The starting design is a nanobody that lays all three CDR loops against a largely helical surface of its target, a Chloroflexota protein containing a signal transduction histidine kinase internal region domain. All structures and binding outcomes here are computed predictions, and none comes from an assay.

Target sequence: MFRYALAGSERGQVPLEEELSFVDDYLEIEHARFGERLQITRDIDPQALSVPVPSLILQPLVENAVRHSHGEDGRVALDIRVEVVDEGVRITVADQGPGMPPGYRIGDSPGHGLRNVDERLRKTYGRGLEVRVNEPRGTAVIIFISA

Starting nanobody: QVQLQESGGGLVQAGGSLRLSCAASGNIFRIILAGWYRQAPGKERELVASIFRSGSTNYADSVKGRFTISRDNAKNTVYLQMNSLKPEDTAVYYCAAIILYLLDPDDLDPSIEMYWGQGTQVTVSS

The two are predicted to dock like this:
């Protein structure tokens, strides 16, 4: 685990709303960097905003998506989805980039961001990141937060 | 590249007050979440107070009503006002912050990291 939490819980959690505001702060700079080439779509269930999540759990997914989703024309398209499901909250960060190579593993990512998120999720919730092919192209990385 | 510097610690009698400051320096775009931890001899480091960019605050039960965290975004500085101090408050106090910074300001290459100060001693005598 690379980071200490500063949240109100002793286990280092923040409301999802605050984690999303961290993402928004980061994307503000990326928007200045890429201009109209960066397109962000959000579909966020407001009932999930108060749900506690580990701090800096979503941010590495978003950073990874921006850094690895460049199309041939230099465009970056991200979709951030938050859904309330029967056993908790499902968070999806999906891109329209080149997609995952065959045999991809979490540990293959540049740096240690996704691997560290995967380890933190397994420790806290008993299940790690899910990585899937996005349709029609790209990658979807999924976090499940159980109640 | 980013550094946190605490100040304001010292020796004080029980019932007294101190104000800690934590100044962040370096290539900082924004302090996102900041807080104070403390560590007494032989004990684990514990969260004392935290403050989000929104201004939302949180406090450990042991300091609630006595300590106030605040921030000055223009100065990249976080404060901890400590009133009604008790000998049990004796510890090294550490500032910590989650900071959005630019790896390369010329390329606007952002990153978010957590940083720690070196600590400042607070001693409350009876």
């Amino acid at each position: 685990m690379f980071r200490y939490a500063l949240a109100g819980s002793e286990r280092g959690q923040v409301p999802l709303e605050e984690e999303l505001s961290f993402v928004d702060d980061y994307l503000e700079i990326e928007h200045a960097r890429f201009g109209e080439r960066l397109q962000i779509t959000r579909d966020i269930d407001p009932q999930a905003l108060s749900v506690p999540v580990p701090s800096l759990i979503l941010q590495p997914l978003v950073e990874n998506a921006v850094r690895h989703s460049h199309g041939e024309d230099g465009r970056v398209a991200l979709d951030i989805r938050v859904e309330v499901v029967d056993e908790g909250v499902r968070i999806t960060v999906a891109d329209q980039g080149p997609g995952m190579p065959p045999g991809y593993r979490i540990g293959d990512s540049p740096g240690h961001g996704l691997r560290n998120v995967d380890e933190r999720l397994r420790k806290t919730y008993g299940r790690g990141l899910e990585v899937r092919v996005n349709e029609p192209r790209g990658t979807a990385v999924i976090i499940f937060i159980s109640a | 590249q980013v550094q946190l510097q605490e100040s304001g610690g010292g020796l004080v009698q029980a019932g007294g007050s101190l104000r800690l400051s934590c100044a962040a320096s370096g290539n900082i775009f924004r302090i996102i979440l900041a807080g104070w931890y403390r560590q007494a001899p032989g004990k684990e480091r514990e969260l004392v107070a935290s403050i989000f960019r929104s201004g939302s605050t949180n406090y450990a039960d042991s300091v609630k009503g006595r300590f106030t965290i605040s921030r000055d975004n223009a100065k990249n500085t976080v404060y901890l006002q400590m009133n009604s101090l008790k000998p049990e408050d004796t510890a090294v106090y550490y500032c910590a912050a989650i900071i959005l910074y630019l790896l390369d300001p010329d390329d606007l290459d952002p990153s978010i990291e957590m940083y720690w100060g070196q600590g400042t001693q607070v001693t409350v005598s009876s």

Residues are numbered sequentially along each chain, without an antibody scheme. Binder I32, L33 and F52 gather around target F22, while binder R30 and R53 form salt bridges with target D25. CDR3 covers target Y26, I29 and L56 and reaches the target's R33 and R67. This nanobody is our first working design.

Round 1 makes F52R/L103I/M114I. Binder F52 rests against target V14, E18 and F22, binder L103 has no steady partner, and binder M114 touches target L6. Compared with the working design, these edits produce tighter predicted binding and are carried forward. The pose shifts: R52 forms a salt bridge with target E18, I114 meets target A7 and L56, and I103 grazes target R67. Binder I112 also gains target F22 and Y26. Giving the glutamate a positive partner plausibly helps, though no edit is isolated.

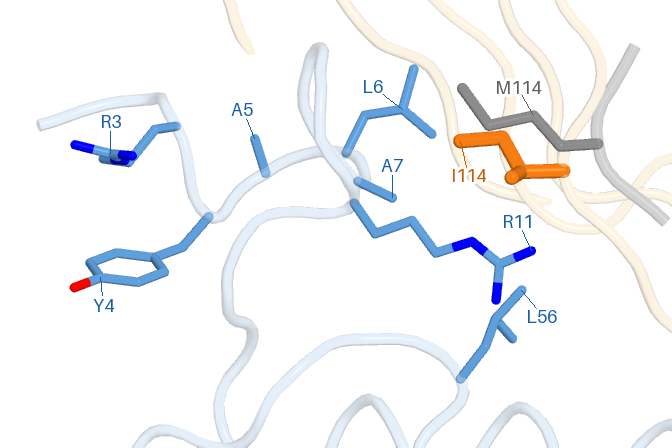
M114I near target L6, A7 and L56, with the old side chain gray, the new one orange and target residues blue. Only one of the repeated predictions is pictured each time, with dashes for its possible hydrogen bonds; the text goes by what most predictions agree on, which may be fewer bonds.

Round 2 tries S50L/N58Q/P110L. In CDR2, S50 has no steady contact and N58 brushes target F2. In CDR3, P110 nestles among target Y26, I29, E30 and R33, its backbone hydrogen-bonded to target R67. The bottom line is much poorer predicted binding, and the edits are dropped. No reliable pose emerges. P110 has the most contacts to lose, making its replacement the leading suspect.

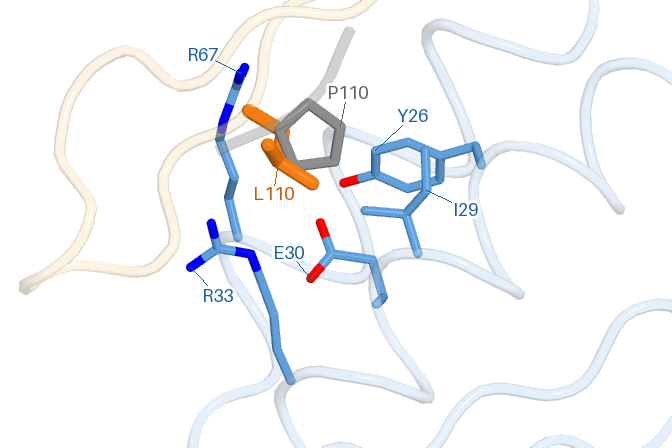
P110L among target Y26, I29, E30, R33 and R67.

Round 3 neutralizes three CDR3 acids with D107S/D109Q/E113Q. The D107 backbone hydrogen-bonds to target R33, D109 forms salt bridges with target R33 and R67, and E113 grazes target L56. In this variant, predicted recognition about equals that of the working design, which stays. Q109 still leans on target R33, but the bridges and several backbone hydrogen bonds go. Binder D109 lies near target E30, so relief of repulsion may offset those losses.

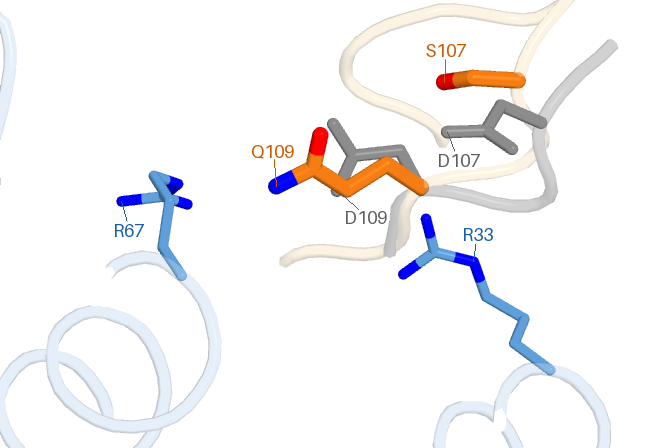
D109Q and D107S beside target R33 and R67.

Round 4 brings F29H/D109T/P110Y. Binder F29, in CDR1, touches target I29, while binder D109 and P110 engage target R33 and R67. The edits produce far looser predicted binding than the working design and are discarded. The model cannot place this variant with confidence. Since round 3 tolerates losing the charge at 109, the other two edits seem likelier causes.

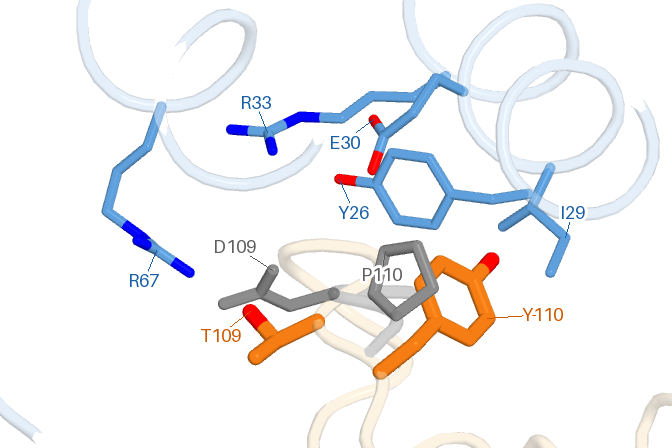
P110Y and D109T near target Y26, E30, R33 and R67.

Round 5 tests S111A/I112L/E113D. Binder S111 and the I112 backbone hydrogen-bond to target E63, the I112 side chain meets target F22, Y26 and Q59, and E113 skims target L56. The verdict is essentially unaffected predicted binding, so the working design stands. A111 loses its hydrogen bond, while L112 keeps the backbone bond and trades target Y26 for L56. The serine hydroxyl appears dispensable, and either aliphatic isomer seems to fit at 112.

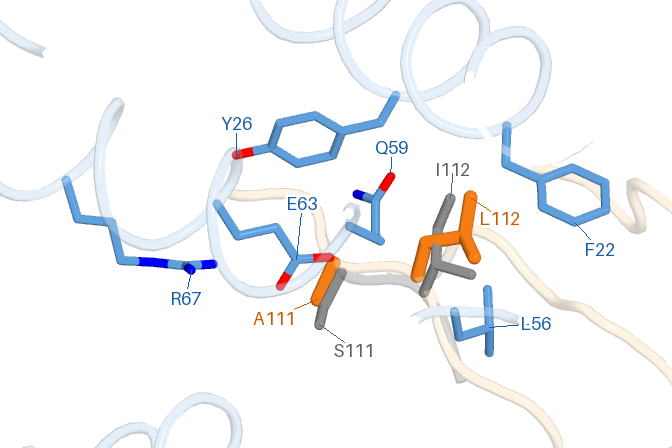
I112L and S111A with target F22, Y26, L56, Q59 and E63.

Round 6 makes F29Y/R53K/N58D. Binder F29 touches target I29, R53 pairs with target D25 and E28, and N58 brushes target F2. Predicted recognition improves, and this variant becomes the working design. Y29 keeps its contact, K53 lies along target D25 and pairs with it alone, and D58 has no steady partner. These contacts do not clearly explain the gain.

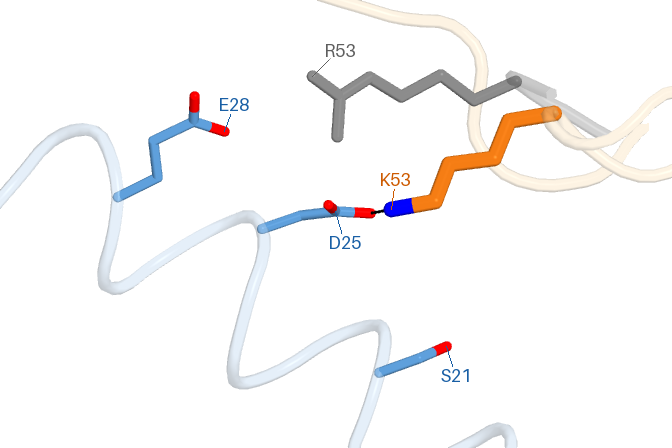
R53K beside target S21, D25 and E28.

Round 7 introduces D109L/P110R/S111L, in the CDR3 stretch that covers target Y26 and I29 and bonds to target R33, E63 and R67. Against the working design, it produces much looser predicted binding and is set aside. There is no dependable pose to inspect. A long, positive arginine may fit badly so close to two target arginines.

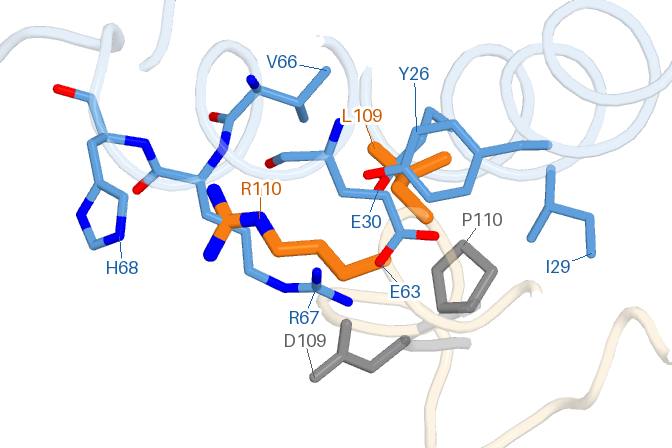
P110R and D109L laid onto the working design's pose, near target Y26, E30, E63 and R67.

Round 8 tries R52F/P110Y/E113K. Binder R52 pairs with target E18, P110 sits against target Y26 and I29, and E113 grazes target L56. The upshot is far poorer predicted binding, and nothing is kept. No trustworthy pose results. Phenylalanine cannot form the salt bridge, but the starting design docks with F52, so that reversal is unlikely to be the whole cause.

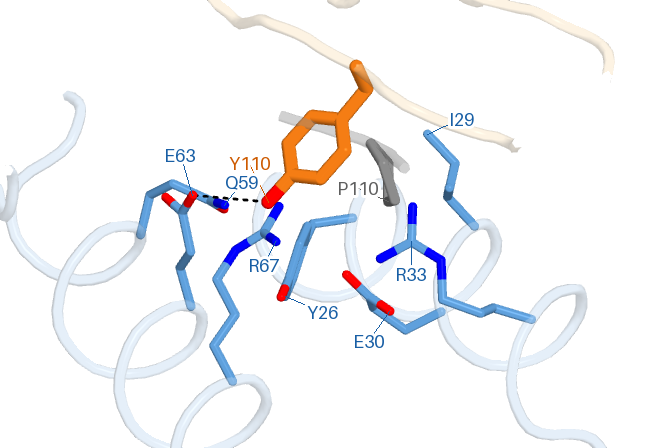
P110Y with target Y26, I29, E30, R33 and R67.

Round 9 makes R52H/L108W/I112F. Binder R52 pairs with target E18, L108 holds target R33 through packing and a backbone hydrogen bond, and I112 lies against target F22, Y26 and Q59. Predicted recognition is much poorer than in the working design, which remains. Placement is uncertain even with P110 intact. The larger aromatics may crowd their sites, and mostly neutral histidine would be a weaker partner for glutamate.

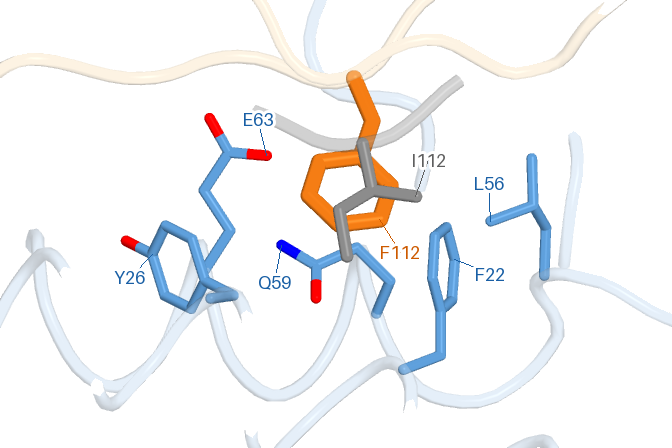
I112F among target F22, Y26, L56, Q59 and E63.

Round 10 tests Y29W/P110R/S111R. Binder Y29 and P110 both touch target I29, and S111 hydrogen-bonds to target E63. These edits produce far looser predicted binding than the working design and are dropped. Without a credible pose we can only infer that three larger side chains, or the loss of proline's rigidity, upset the fit.

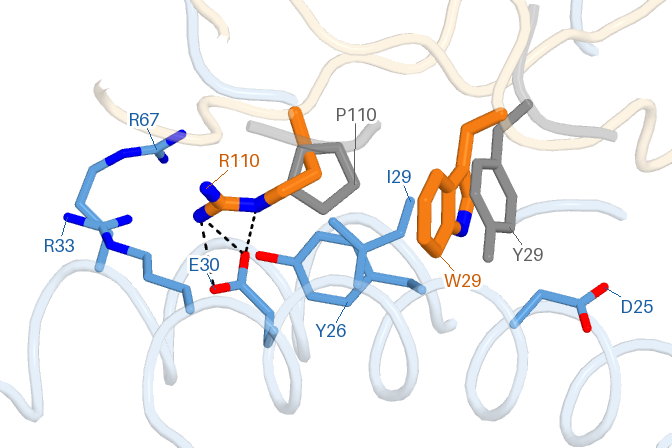
P110R and Y29W near target D25, Y26, I29 and R33.

Round 11 brings L108I/P110H/S111L, at binder positions that hydrogen-bond to target R33, R67 and E63, respectively. The bottom line is much poorer predicted binding, leaving the working design unchanged. The pose is unresolved. Proline restricts its backbone, so replacing it may disturb the loop shape that presents these bonds.

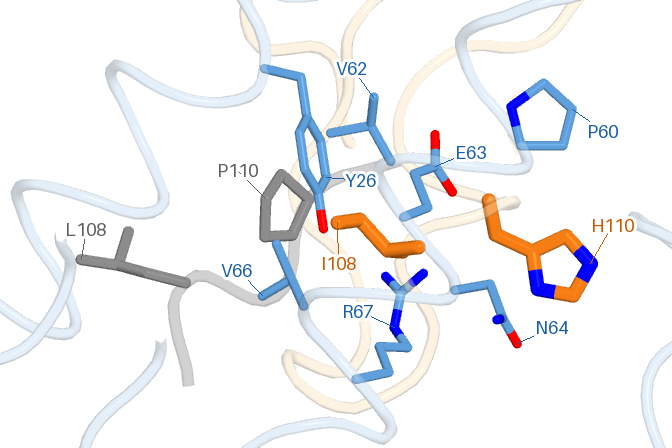
P110H and L108I laid onto the working design's pose, near target Y26, E63 and R67.

Round 12 makes L108G/D109T/P110Y, changing three binder residues that all press on target R33. Predicted recognition falls far below that of the working design, and the edits are discarded. The model finds no convincing arrangement. Adding glycine while removing proline probably loosens the loop and costs packing around that arginine.

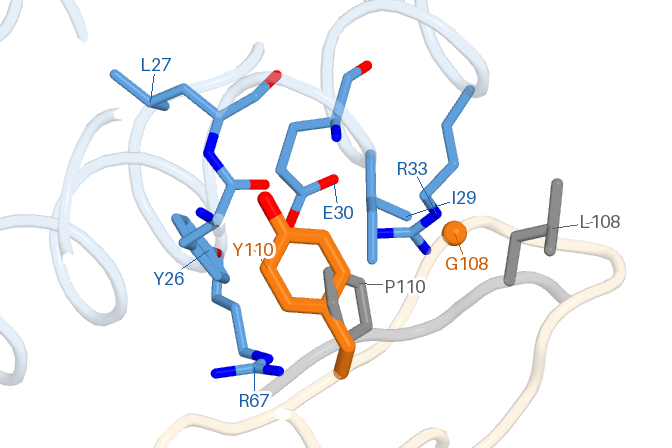
P110Y and L108G laid onto the working design's pose, near target Y26, I29, E30 and R33.

Round 13 tries I98T/I103R/Y115F. Binder I98 contacts target F22 and L56, I103 grazes target R67, and Y115 has no steady partner. The edits produce looser predicted binding than the working design and are not kept. T98 retains target L56 but loses F22, R103 brings a positive charge close to target R67, and F115 remains unengaged. Reduced hydrophobic cover and repulsion could both contribute, despite a new hydrogen bond from binder K53 to target S21.

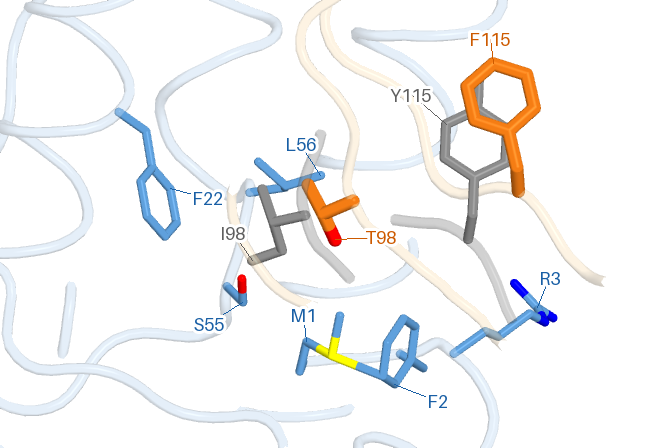
I98T and Y115F with target F2, F22, S55 and L56.

Round 14 introduces L100V/P110I/Y115D. Binder L100 lies on target D25 and I29, P110 also touches target I29, and Y115 makes no lasting contact. The verdict is far poorer predicted binding, so the working design stays. No firm pose is available. Valine may be too short at 100, and hydrophobicity alone seems not to substitute for proline at 110.

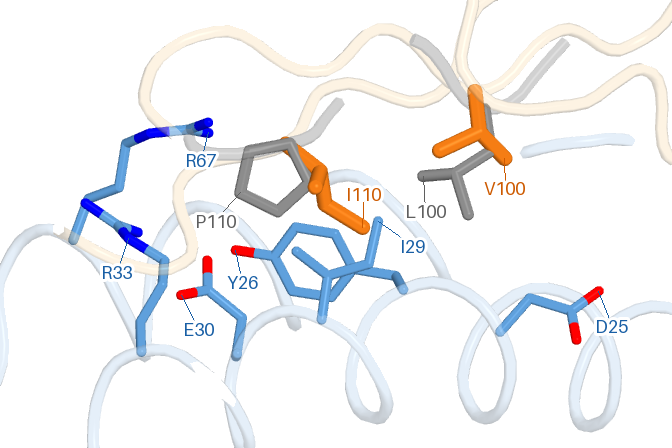
P110I and L100V laid onto the working design's pose, near target D25, Y26 and I29.

Round 15 makes I32L/D106E/D107T. Binder I32, in CDR1, touches target F22, D106 has no steady contact, and the D107 backbone hydrogen-bonds to target R33. Predicted recognition is greatly improved, and this variant becomes the working design. The pose shifts, L32 reaches both target F22 and D25, and binder L33 settles against target F22. T107 keeps the backbone bond, and E106 stays unengaged. Leucine's different branching may seat CDR1 more snugly, though the three edits cannot be separated.

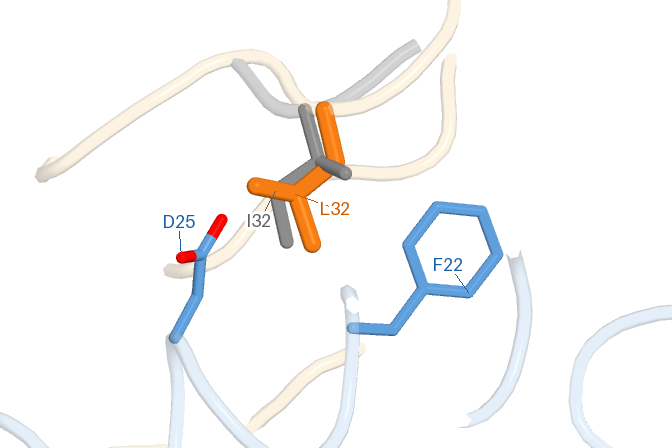
I32L beside target F22 and D25.

Round 16 tests L32T/L100F/T107Y. Binder L32 covers target F22 and D25, L100 meets target D25 and I29, and the T107 backbone bonds to target R33. The edits produce much looser predicted binding than the working design and are dropped. The variant has no reliable placement. Threonine offers less nonpolar surface, and the two new rings may be too bulky.

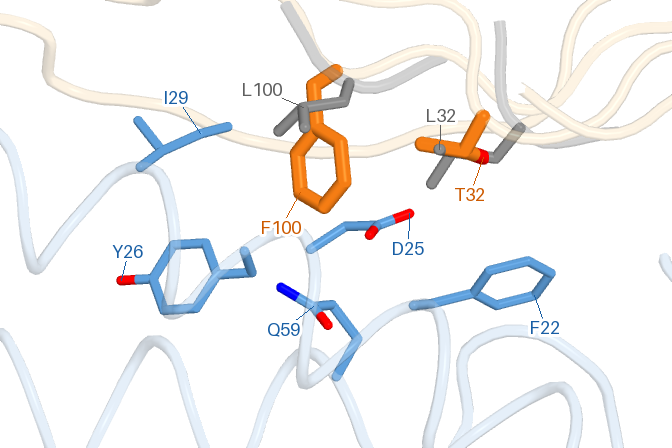
L100F and L32T near target F22, D25, Y26 and I29.

The best design overall is therefore that of round 15, which carries the edits of rounds 1, 6 and 15 and is predicted to bind far better than the start, with a confidently modelled interface.

Final nanobody: QVQLQESGGGLVQAGGSLRLSCAASGNIYRILLAGWYRQAPGKERELVASIRKSGSTDYADSVKGRFTISRDNAKNTVYLQMNSLKPEDTAVYYCAAIILYLIDPETLDPSIEIYWGQGTQVTVSS

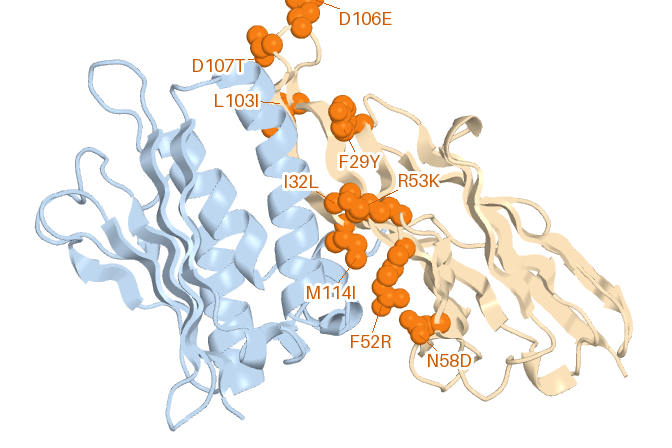
The whole final complex, with the target pale blue, the binder pale orange and side chains that differ from the start as orange spheres.

For this target, the predictions favor medium-sized aliphatic side chains over the hydrophobic patch. Binder L32, L33, I98 and I112 surround target F22, while binder L100 and the aromatic Y29 cover target I29. Leucine also appears acceptable at 112. Along the acidic edge they favor positive charge, with binder R52 facing target E18, K53 facing target D25, and R30 facing target D25 and E28.

In CDR3, they favor keeping P110 and a loop shape that offers backbone hydrogen bonds to target R33, E63 and R67, while the charge of D109 and the hydroxyl of S111 seem negotiable. Every variant replacing P110 is predicted to bind far worse, although each uses a larger residue and carries other edits. With the same caution about combined edits, the predictions argue against aromatic bulk at binder 100, 108 and 112, threonine at 32 and 98, and a positive charge at 103 beside target R67.